# Editing an antibody Fv against NrdH-redoxin

The target is NrdH-redoxin from Hahellaceae.

Target sequence: MKKLCFIVLAIVAYQHWDTVQELLRPPPAMAADPGEVILFATSWCGYCAQTRSLLEREGIDYLEYDIETSAEGLEKFKALGGRGVPVLQVDNSVVYGYSERKMKALLFQ

Starting antibody Fv (VH and VL), each chain numbered sequentially from its first residue: VH: EVQLVESGGGLVQPGGSLRLSCAASGYTFSDYFIHWVRQAPGKGLEWVGMIYVGDGYTRFNPNFKDRFTISADTSKNTAYLQMNSLRAEDTAVYYCATSYDDTRALAYWGQGTLVTVSS VL: DIQMTQSPSSLSASVGDRVTITCKSSQSIYSFVYGKDALAWYQQKPGKAPKLLIYWASTLQSGVPSRFSGSGSGTDFTLTISSLQPEDFATYYCQQSLKVPATFGQGTKVEIK

Predicted starting complex, target first:
């Protein structure tokens, strides 16, 4: 019984590996203020530019940390489990890396 | 292989407008930024701004934000610098150049196009 | 804005000389993400576009002769030409790319005696 349950869970986890990795990321170490959108980025990052364009095109106000020049930004970025840029935080939820689908899902809930 | 060709320079009167083009071609069809850099006669280099070719997001030197606009047409691999309310101090050779994250530098440059603002 | 100050403004040297150009930024240009300083060196000959020599302070661009080298960290950077050649007559610029706006040094003109 228990061995079969583990095998099934392992198969499901393998089939949904990207989703499993997302779920295994630590929750935000600190909650953003209600309605807050925070972008963790660098200036010369192509996917960061795509994120900025998405936010500005949709009229979304946001706070940006340049994690190359802001020690506070870098600290918050690491606390969210960030490993690369961009990282978009919307309230208590986080998108790691660029995904227009995931970002829009959070922004328009 | 990477080639950048500026065009659209010329003589214009103060208060006038001019649009410069930067046609990019070669092996790098991946995501990249196009930068505009100018050099007044006998002077150094001044960064004007940049655009991410993939989606048109721009950053500007604050000195130009209200008068200059950068745009791109990704289907043509071409960036544009629209210059409005031109002044004599805008007289310069205008270059376009490319950058990637992994170099953080302007690796490929066009030949430049001369803009002369004079009455 | 981060200001970049080059020294000297001009110099004269003979073929075969070791030439050193310095560049100083008004604040650190170190990138925490890349673990490197966001500094580039360019060469510009009269009537030509600038040519990239060095990026990330010390990395030689492909096709650039090995007599060119870059060093330094934080706010103080150096371009060295180990044995000056006649084709090295040019103006040299440093540039920071950590913060927008990207900024250039005022240039150093190298003249061959």
């Amino acid at each position: 019984m228990k061995k079969l349950c583990f095998i099934v869970l392992a198969i499901v986890a393998y089939q949904h590996w990207d989703t499993v990795q997302e779920l295994l990321r630590p929750p935000p170490a600190m909650a953003a203020d209600p309605g807050e959108v925070i972008l963790f980025a660098t200036s010369w990052c192509g996917y960061c530019a795509q994120t900025r364009s998405l936010l500005e095109r949709e009229g979304i106000d946001y706070l940006e940390y340049d994690i190359e020049t802001s020690a506070e930004g870098l600290e918050k970025f690491k606390a969210l489990g960030g490993r690369g840029v961009p990282v978009l935080q919307v309230d208590n939820s986080v998108v790691y890396g660029y995904s227009e689908r995931k970002m829009k899902a959070l922004l328009f809930q | 292989e990477v080639q950048l060709v500026e065009s659209g320079g010329g003589l214009v009167q103060p208060g006038g407008s001019l649009r410069l083009s930067c046609a990019a071609s070669g092996y790098t069809f991946s995501d990249y930024f196009i930068h505009w850099v100018r050099q007044a006669p006998g002077k150094g280099l001044e960064w004007v701004g940049m655009i991410y070719v993939g989606d048109g997001y721009t950053r500007f030197n604050p000195n130009f934000k209200d008068r200059f606009t950068i745009s791109a047409d990704t289907s043509k691999n071409t960036a544009y610098l629209q210059m409005n309310s031109l002044r004599a101090e805008d007289t310069a050779v205008y270059y376009c150049a490319t950058s990637y994250d992994d170099t953080r530098a302007l690796a490929y440059w066009g030949q430049g196009t001369l803009v002369t603002v004079s009455s | 804005d981060i200001q970049m100050t080059q020294s000297p403004s001009s110099l004269s040297a003979s073929v075969g000389d070791r030439v050193t150009i310095t560049c100083k930024s008004s604040q650190s240009i170190y990138s925490f993400v890349y673990g490197k300083d966001a500094l580039a060196w360019y060469q510009q000959k009269p009537g030509k576009a600038p040519k990239l020599l060095i990026y990330w302070a010390s990395t030689l661009q492909s096709g650039v002769p090995s007599r060119f080298s870059g060093s330094g960290s934080g706010t103080d950077f150096t371009l060295t030409i180990s044995s000056l050649q006649p084709e090295d007559f040019a103006t040299y610029y440093c540039q920071q790319s950590l913060k927008v706006p990207a900024t250039f040094g005022q240039g150093t003109k190298v003249e061959i005696k």

The structures and binding effects described here are all computed predictions; none of them has been measured.

## L:S31G

Q: L:Ser31 sits in CDR-L1, where its side chain hydrogen-bonds to the target's Glu68 and rests against it. The starting design is the current lead. What happens when this serine becomes glycine?

A: The edit is predicted to be deleterious, and the starting design remains the lead. The model does not place Gly31 reliably, so its new contacts can't be read. Still, glycine has no side chain, and losing the hydroxyl that faced Glu68 is a likely reason.

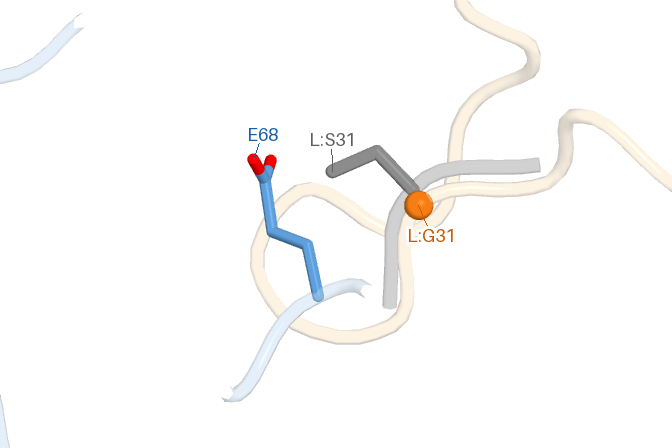
Close-up of L:S31G beside the target's Glu68, with the old side chain gray, the new one orange and the target's residue blue. These views use one predicted model apiece and draw its polar contacts as dashes; the text follows the consensus of the predictions, so the two can differ.

## H:Y57H + L:V33F

Q: H:Tyr57, in CDR-H2, lies against the target's Ala49, Arg52 and Glu56. L:Val33, in CDR-L1, touches the target's Ile67 and Glu68. How does the pair H:Y57H and L:V33F compare with the starting design?

A: This variant is predicted to be beneficial and becomes the current lead, carrying both edits forward. His57 keeps Ala49 and Arg52 but gives up Glu56. Phe33 holds Ile67 and Glu68 and adds the target's Thr42 and Phe77. Nearby, H:Leu106 now meets Trp44, while L:Phe32 gains a backbone-to-backbone hydrogen bond with Glu68 and contact with Ser70, losing Leu74. The larger aromatic ring at L:33 probably helps, though this variant alone cannot divide the credit.

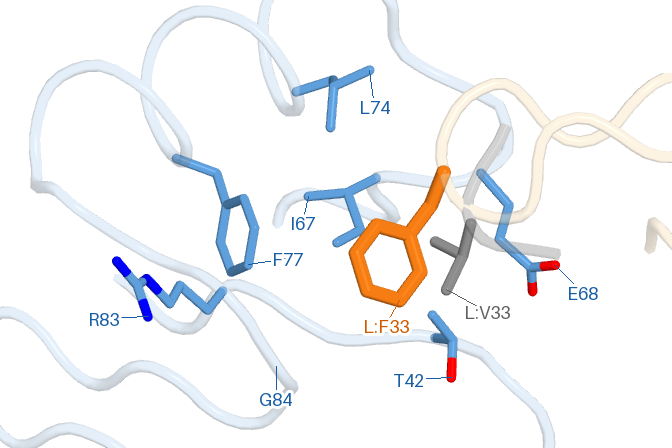
Close-up of L:V33F among the target's Thr42, Ile67, Glu68, Leu74, Phe77, Arg83 and Gly84.

## H:D101P + L:L98G

Q: H:Asp101, in CDR-H3, makes only slight contact with the target's Trp44 and Cys45. L:Leu98, in CDR-L3, covers Glu68 and Thr69. Can the current lead accept proline at the first position and glycine at the second?

A: It is predicted not to: the variant scores far below the current lead, which stays unchanged. Neither new residue has a dependable modelled position. Proline stiffens a loop and glycine discards leucine's hydrophobic side chain, so either edit could plausibly do harm, and nothing here separates them.

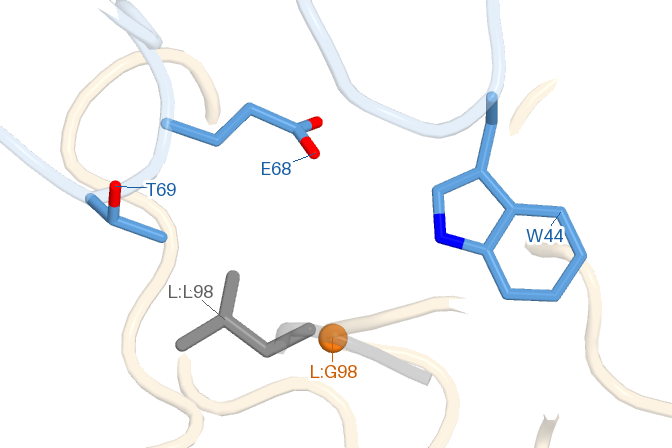
Close-up of L:L98G near the target's Trp44, Glu68 and Thr69.

## H:Y52F + H:R104I

Q: H:Tyr52, in CDR-H2, covers the target's Gly46, Ala49 and Gln50 and hydrogen-bonds to Gln50. H:Arg104, in CDR-H3, lies against Trp44 and forms a salt bridge with Glu68. What if they become phenylalanine and isoleucine?

A: The pair is predicted to be strongly deleterious, so the lead stands. The model offers no trustworthy placement for either replacement. Phenylalanine lacks tyrosine's hydroxyl, and isoleucine lacks arginine's charge, so the likely cost is in polar partnerships with the target. How that cost splits between the two positions is open.

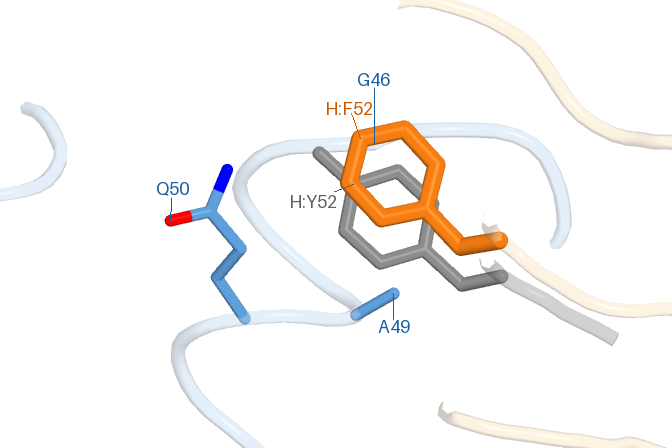
Close-up of H:Y52F by the target's Gly46, Ala49 and Gln50.

## L:S31K + L:F33M

Q: L:Ser31 still hydrogen-bonds to the target's Glu68, and its CDR-L1 neighbor L:Phe33 touches Thr42, Ile67, Glu68 and Phe77. Would lysine and methionine serve as well?

A: Predicted binding falls far below that of the current lead, which is kept. Both new side chains are left without a reliable position. Methionine is hydrophobic but not aromatic, which may matter at L:33. Lysine could in principle attract Glu68, so its opposite charge evidently does not rescue the pair; the contacts don't explain more.

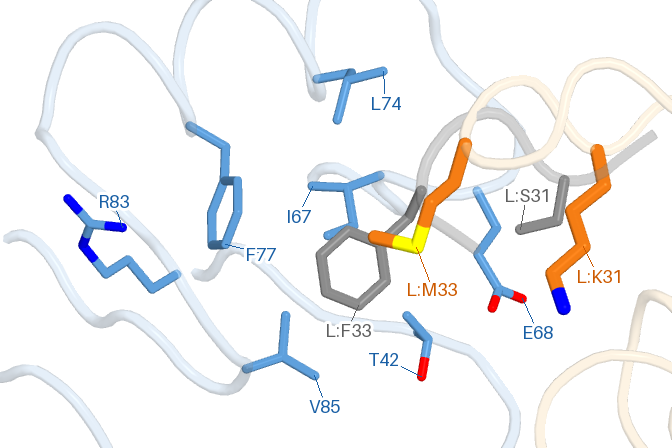
Close-up of L:F33M and L:S31K with the target's Thr42, Ile67, Glu68, Leu74, Phe77, Arg83 and Val85.

## H:R104S + H:L106M

Q: Both edits fall in CDR-H3. H:Arg104 touches the target's Trp44 and bridges to Glu68, while H:Leu106 also rests on Trp44. What follows from serine at 104 and methionine at 106?

A: This variant, too, is predicted to be strongly deleterious, and the current lead does not change. No confident contacts are available for the new residues. Serine is short and uncharged, so it cannot replace the salt bridge to Glu68, a probable part of the loss. The share due to L106M is unknown.

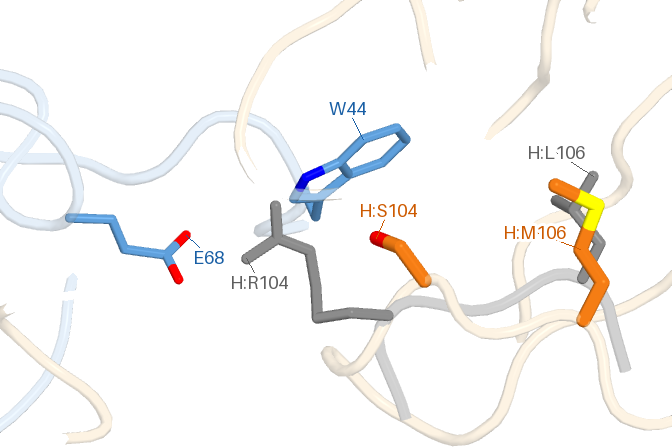
Close-up of H:R104S and H:L106M beside the target's Trp44 and Glu68.

## L:S31L

Q: Here L:Ser31 is edited alone, to leucine. The serine's partner is the target's Glu68, reached by both a hydrogen bond and direct contact. Can a larger, hydrophobic side chain take over?

A: The model predicts a large loss, and the lead keeps its serine. Leu31 itself is not placed with confidence. Leucine's side chain cannot hydrogen-bond, which makes it a poor match for a charged glutamate, and that mismatch is the likely reason.

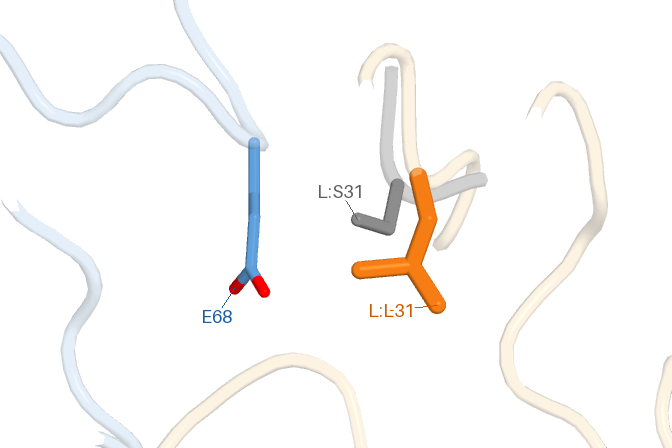
Close-up of L:S31L at the target's Glu68.

## L:F33V

Q: This edit returns L:33 to the starting valine while leaving H:His57 in place. In the current lead, L:Phe33 reaches the target's Thr42, Ile67, Glu68 and Phe77. How much depends on that ring?

A: A great deal, by prediction: the variant scores far below the current lead, so phenylalanine stays. Val33 retains Ile67 and Glu68 but no longer touches Thr42 or Phe77, although L:Phe32 regains Leu74. The smaller side chain probably covers too little of this hydrophobic patch. Because only one residue changes, the benefit of Phe33 is isolated, at least alongside His57.

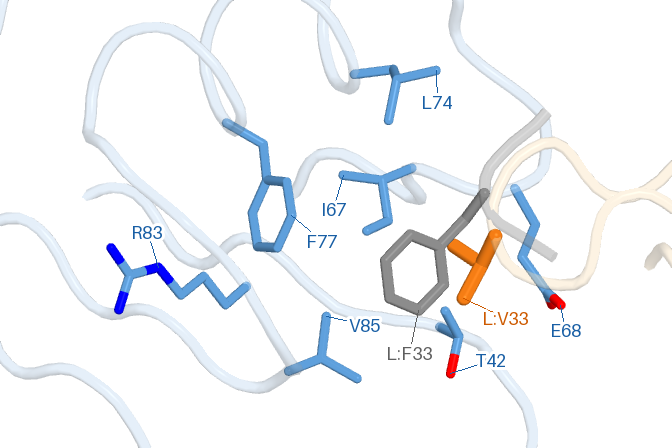
Close-up of L:F33V with the target's Thr42, Ile67, Glu68, Leu74, Phe77, Arg83 and Val85.

## L:S31Y + L:F32S

Q: L:Ser31 hydrogen-bonds to the target's Glu68. Next to it, L:Phe32 shares a backbone-to-backbone hydrogen bond with Glu68 and touches Glu68, Thr69, Ser70 and Ala71. What do tyrosine at 31 and serine at 32 do together?

A: Together they are predicted to be strongly deleterious, and neither is adopted. Their modelled positions are too uncertain to interpret. Tyrosine keeps a hydroxyl but is much bulkier than serine, while serine at 32 gives up a large hydrophobic surface. Either change could contribute.

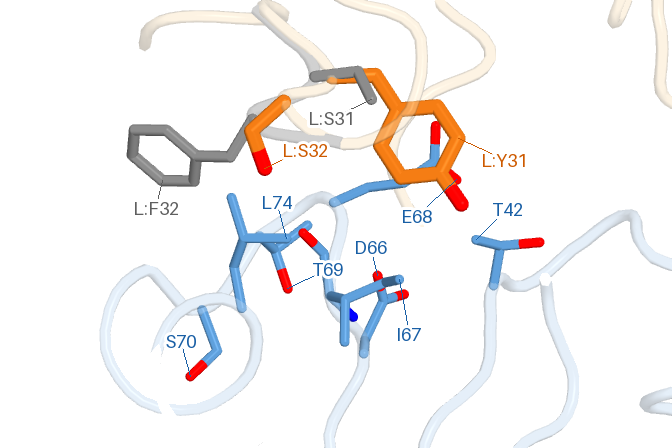
Close-up of L:F32S and L:S31Y, laid onto the earlier design's pose, near the target's Thr42, Asp66, Ile67, Glu68, Thr69, Ser70 and Leu74.

## L:Y30N + L:A102I

Q: These light-chain positions lie at the margin of the interface. L:Tyr30, in CDR-L1, only grazes the target's Glu68, and L:Ala102, in CDR-L3, has no steady target contact. Do asparagine and isoleucine make a difference?

A: The variant is predicted to be neutral, roughly level with the current lead, which is retained. Asn30 still just grazes Glu68. Ile102 now touches Trp44, and the backbone of L:Ser97 hydrogen-bonds to Trp44, but H:Leu106 loses Trp44 and L:Phe33 loses Thr42. These gains and losses may roughly cancel.

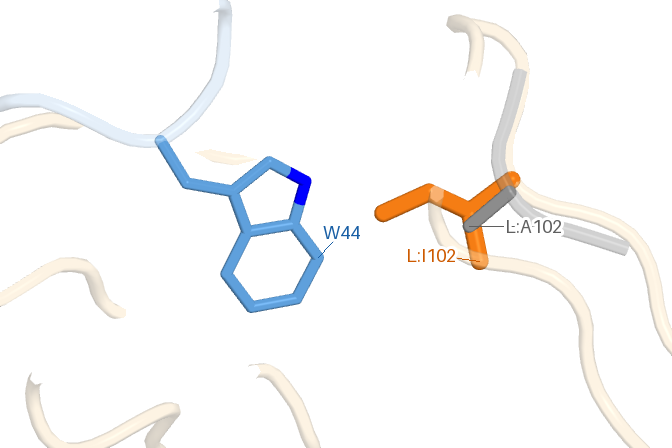
Close-up of L:A102I by the target's Trp44.

## H:D55N

Q: H:Asp55, in CDR-H2, faces a helix of the target. In the current lead it touches Gln50 and Ser53 and hydrogen-bonds to Ser53. Does it matter if asparagine removes the negative charge?

A: Apparently not much: the edit is predicted to be neutral, and the lead keeps aspartate. The side chain of Asn55 hydrogen-bonds to the backbone of the target's Ala49 and still touches Ser53, but contact with Gln50 and the earlier hydrogen bond are gone. One polar interaction seems to stand in for another, so the charge itself looks dispensable.

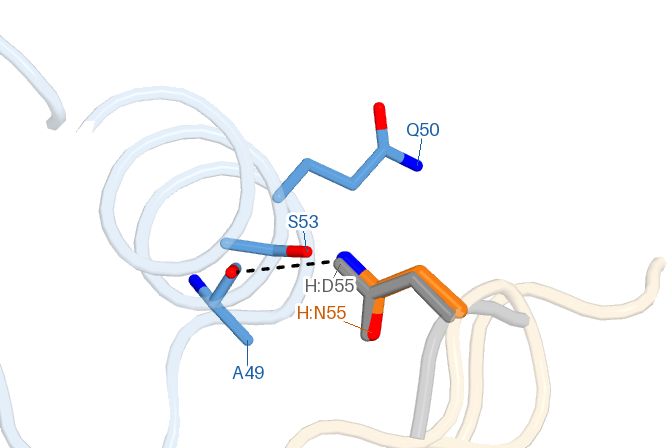
Close-up of H:D55N facing the target's Ala49, Gln50 and Ser53.

## H:R104L

Q: H:Arg104 is now edited alone. It lies on the target's Trp44 and pairs its positive charge with Glu68. Can leucine, which is hydrophobic and uncharged, hold the position?

A: The prediction is a large loss, and arginine remains in the lead. Leu104 has no reliable modelled contacts. Leucine might still suit Trp44, but it cannot form a salt bridge with Glu68, which is the likely reason for the drop. With no other edit present, this loss belongs to position 104.

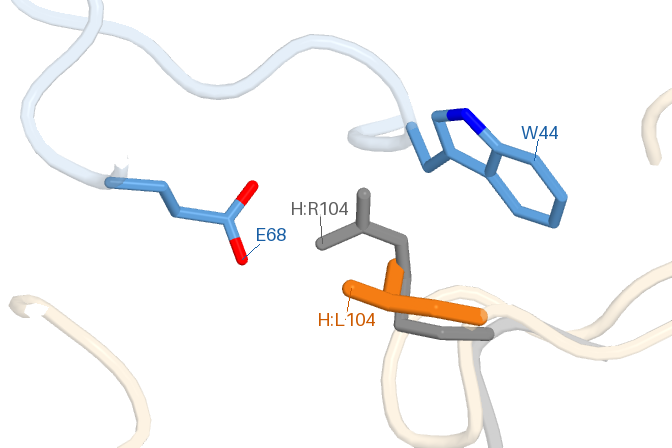
Close-up of H:R104L between the target's Trp44 and Glu68.

## L:F33R + L:S97N

Q: L:Phe33 touches the target's Thr42, Ile67, Glu68 and Phe77, and L:Ser97, in CDR-L3, rests on Trp44. How does the lead respond to arginine and asparagine here?

A: The pair is predicted to be deleterious, and the lead is unchanged. Arg33 keeps only Glu68. Asn97 stays on Trp44 and adds a backbone hydrogen bond to it, while H:Arg59 and L:Val100 gain hydrogen bonds to Ser43. Against that, H:Phe33 loses Cys45 and Gly46, and H:Tyr52 loses Ala49. A charged side chain probably suits the hydrophobic Ile67 and Phe77 poorly, though the edits are not separated.

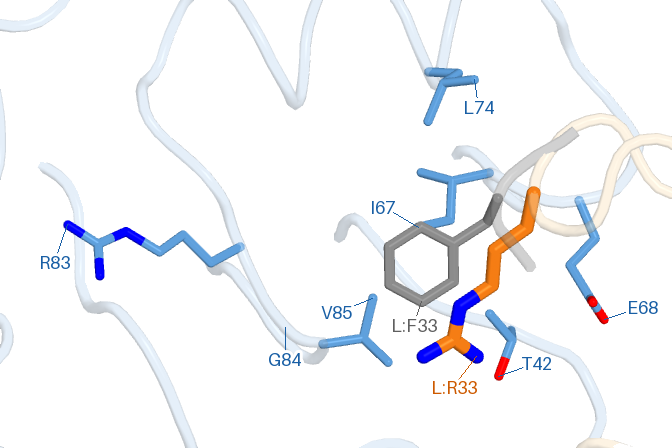
Close-up of L:F33R near the target's Thr42, Ile67, Glu68, Leu74, Arg83, Gly84 and Val85.

## H:D55G

Q: H:Asp55 still touches the target's Gln50 and Ser53, with a hydrogen bond to Ser53. What if glycine removes its side chain altogether?

A: The edit is predicted to be strongly beneficial, and the variant becomes the current lead, now with Gly55, His57 and L:Phe33. The backbone of Gly55 hydrogen-bonds to Ser53, and H:Phe33 gains contact with Ala49. Since asparagine, also uncharged, was merely neutral, the advantage probably comes from the missing bulk more than the missing charge.

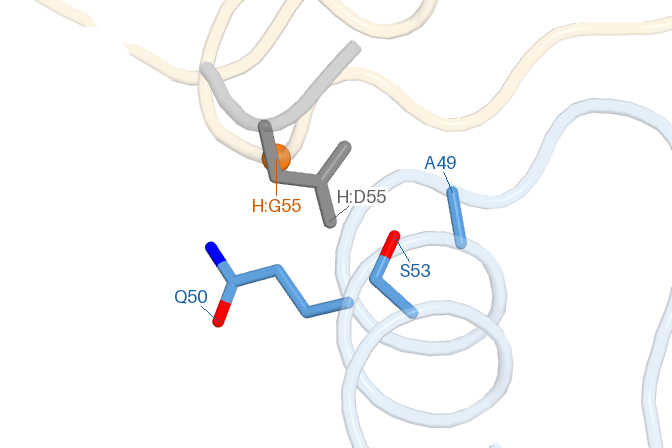
Close-up of H:D55G facing the target's Ala49, Gln50 and Ser53.

## L:S97H

Q: L:Ser97 is a small residue resting on the target's Trp44. Would histidine, with its aromatic ring, be a better neighbor for that tryptophan?

A: The edit is predicted to be deleterious, so serine stays. His97 makes a backbone hydrogen bond to Trp44, but the side-chain contact is lost. H:Leu106 also leaves Trp44, and L:Phe33 leaves Thr42. The larger side chain may be crowding its surroundings.

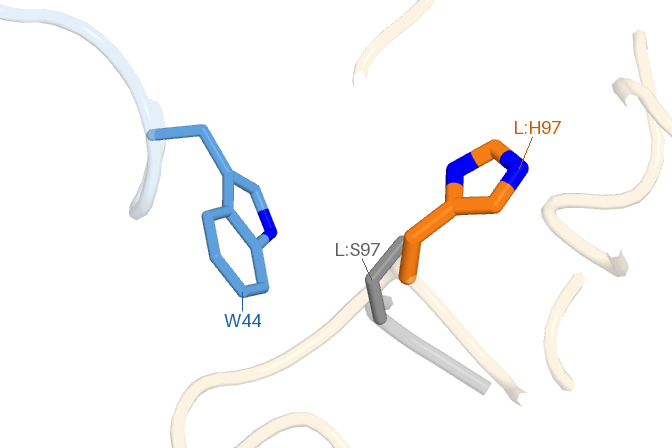
Close-up of L:S97H at the target's Trp44.

## H:F33K + L:K99N

Q: H:Phe33, in CDR-H1, covers the target's Trp44, Cys45, Gly46 and Ala49. L:Lys99, in CDR-L3, touches Thr69. What becomes of the interface with lysine and asparagine in their places?

A: The variant is predicted to be strongly deleterious, and the lead holds. The whole binder shifts. Lys33 has only a faint contact with Trp44, and Asn99 is similarly loose against Ser43, Trp44 and Thr69. H:Trp47 and H:His57 pick up contacts with Trp44 and Gln50, respectively, but H:His35 loses Trp44 and H:Tyr52 loses Ala49 and Gln50. Putting a charge where an aromatic ring met a largely hydrophobic surface is the likelier cause, though not an isolated one.

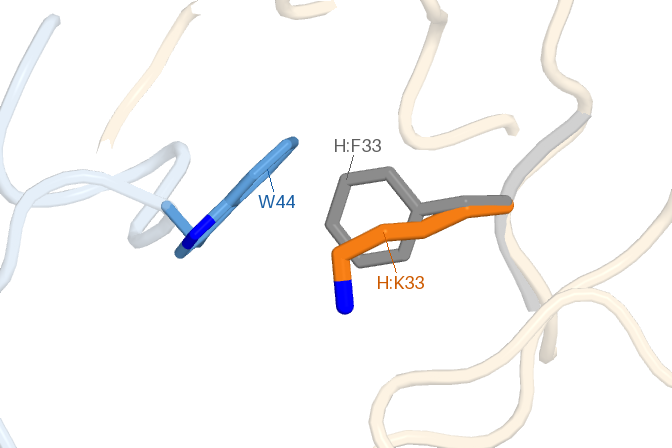
Close-up of H:F33K at the target's Trp44, with the old binder laid onto the new pose.

## L:F32L

Q: L:Phe32 shares a backbone-to-backbone hydrogen bond with the target's Glu68 and touches Glu68, Thr69, Ser70 and Ala71. Can leucine, smaller but still hydrophobic, replace it?

A: Yes, by prediction: the edit is beneficial, and Leu32 enters the lead. It keeps the backbone hydrogen bond and the contacts with Glu68, Thr69 and Ala71, losing only Ser70. H:Asp101 now also reaches Cys45. Leucine preserves the hydrophobic character of the position, but the contacts don't clearly show why it should be better than phenylalanine.

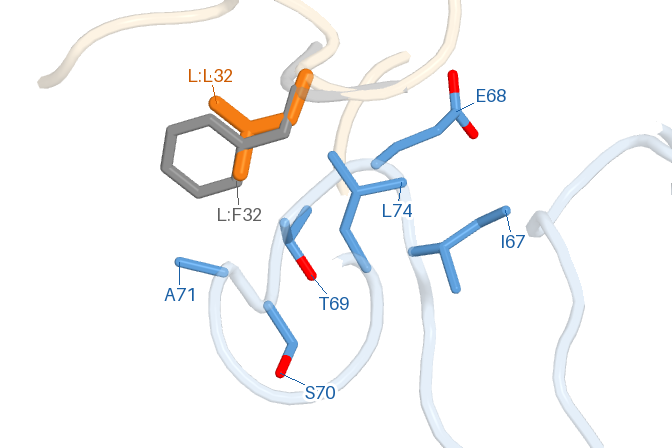
Close-up of L:F32L over the target's Ile67, Glu68, Thr69, Ser70, Ala71 and Leu74.

## The overall best design

The best design combines H:D55G, H:Y57H, L:F32L and L:V33F, and is predicted to bind far better than the starting design.

Final sequence: VH: EVQLVESGGGLVQPGGSLRLSCAASGYTFSDYFIHWVRQAPGKGLEWVGMIYVGGGHTRFNPNFKDRFTISADTSKNTAYLQMNSLRAEDTAVYYCATSYDDTRALAYWGQGTLVTVSS VL: DIQMTQSPSSLSASVGDRVTITCKSSQSIYSLFYGKDALAWYQQKPGKAPKLLIYWASTLQSGVPSRFSGSGSGTDFTLTISSLQPEDFATYYCQQSLKVPATFGQGTKVEIK

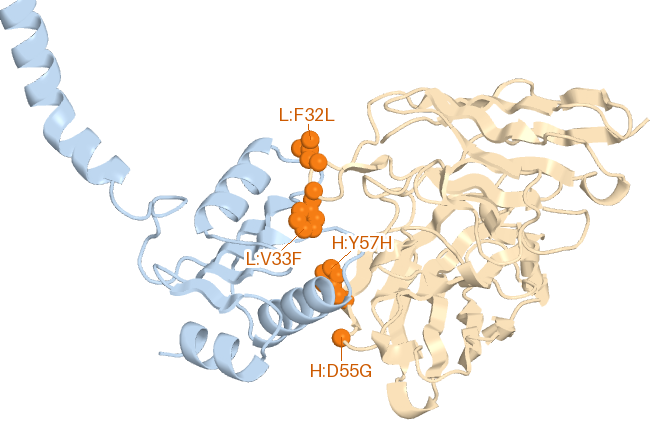
The whole final complex, target pale blue and binder pale orange, with the side chains that differ from the start as orange spheres.

## What this target wants from a binder

The predictions favor a binder that surrounds the target's exposed Trp44 and also satisfies the charge on Glu68. H:Arg104 does both, and is best left as arginine: leucine alone is predicted to cost a great deal, and the variants containing isoleucine or serine there fare just as badly.

L:31 favors a small side chain that can hydrogen-bond to Glu68. Glycine and leucine each lose ground alone, and the pairs containing lysine or tyrosine do too. Next to it, L:32 favors a hydrophobic residue, with leucine ahead of phenylalanine; serine was tried only in a losing pair. L:33 favors phenylalanine, which reaches Ile67 and Phe77. Valine is clearly worse, and methionine and arginine appear only in pairs that lose.

Where CDR-H2 meets the helix carrying Gln50 and Ser53, H:55 favors glycine, whose backbone can still bond to Ser53. Histidine at H:57 belongs to the best design, but its own contribution was never isolated.

Around Trp44, L:97 favors small serine over histidine. H:Phe33 is probably best kept aromatic, and H:Tyr52, H:Leu106 and L:Leu98 are sensible to keep, though each was edited only alongside another residue. The main things to avoid are uncharged replacements for H:Arg104, bulk at H:55 and L:97, and charge where the binder meets hydrophobic surface.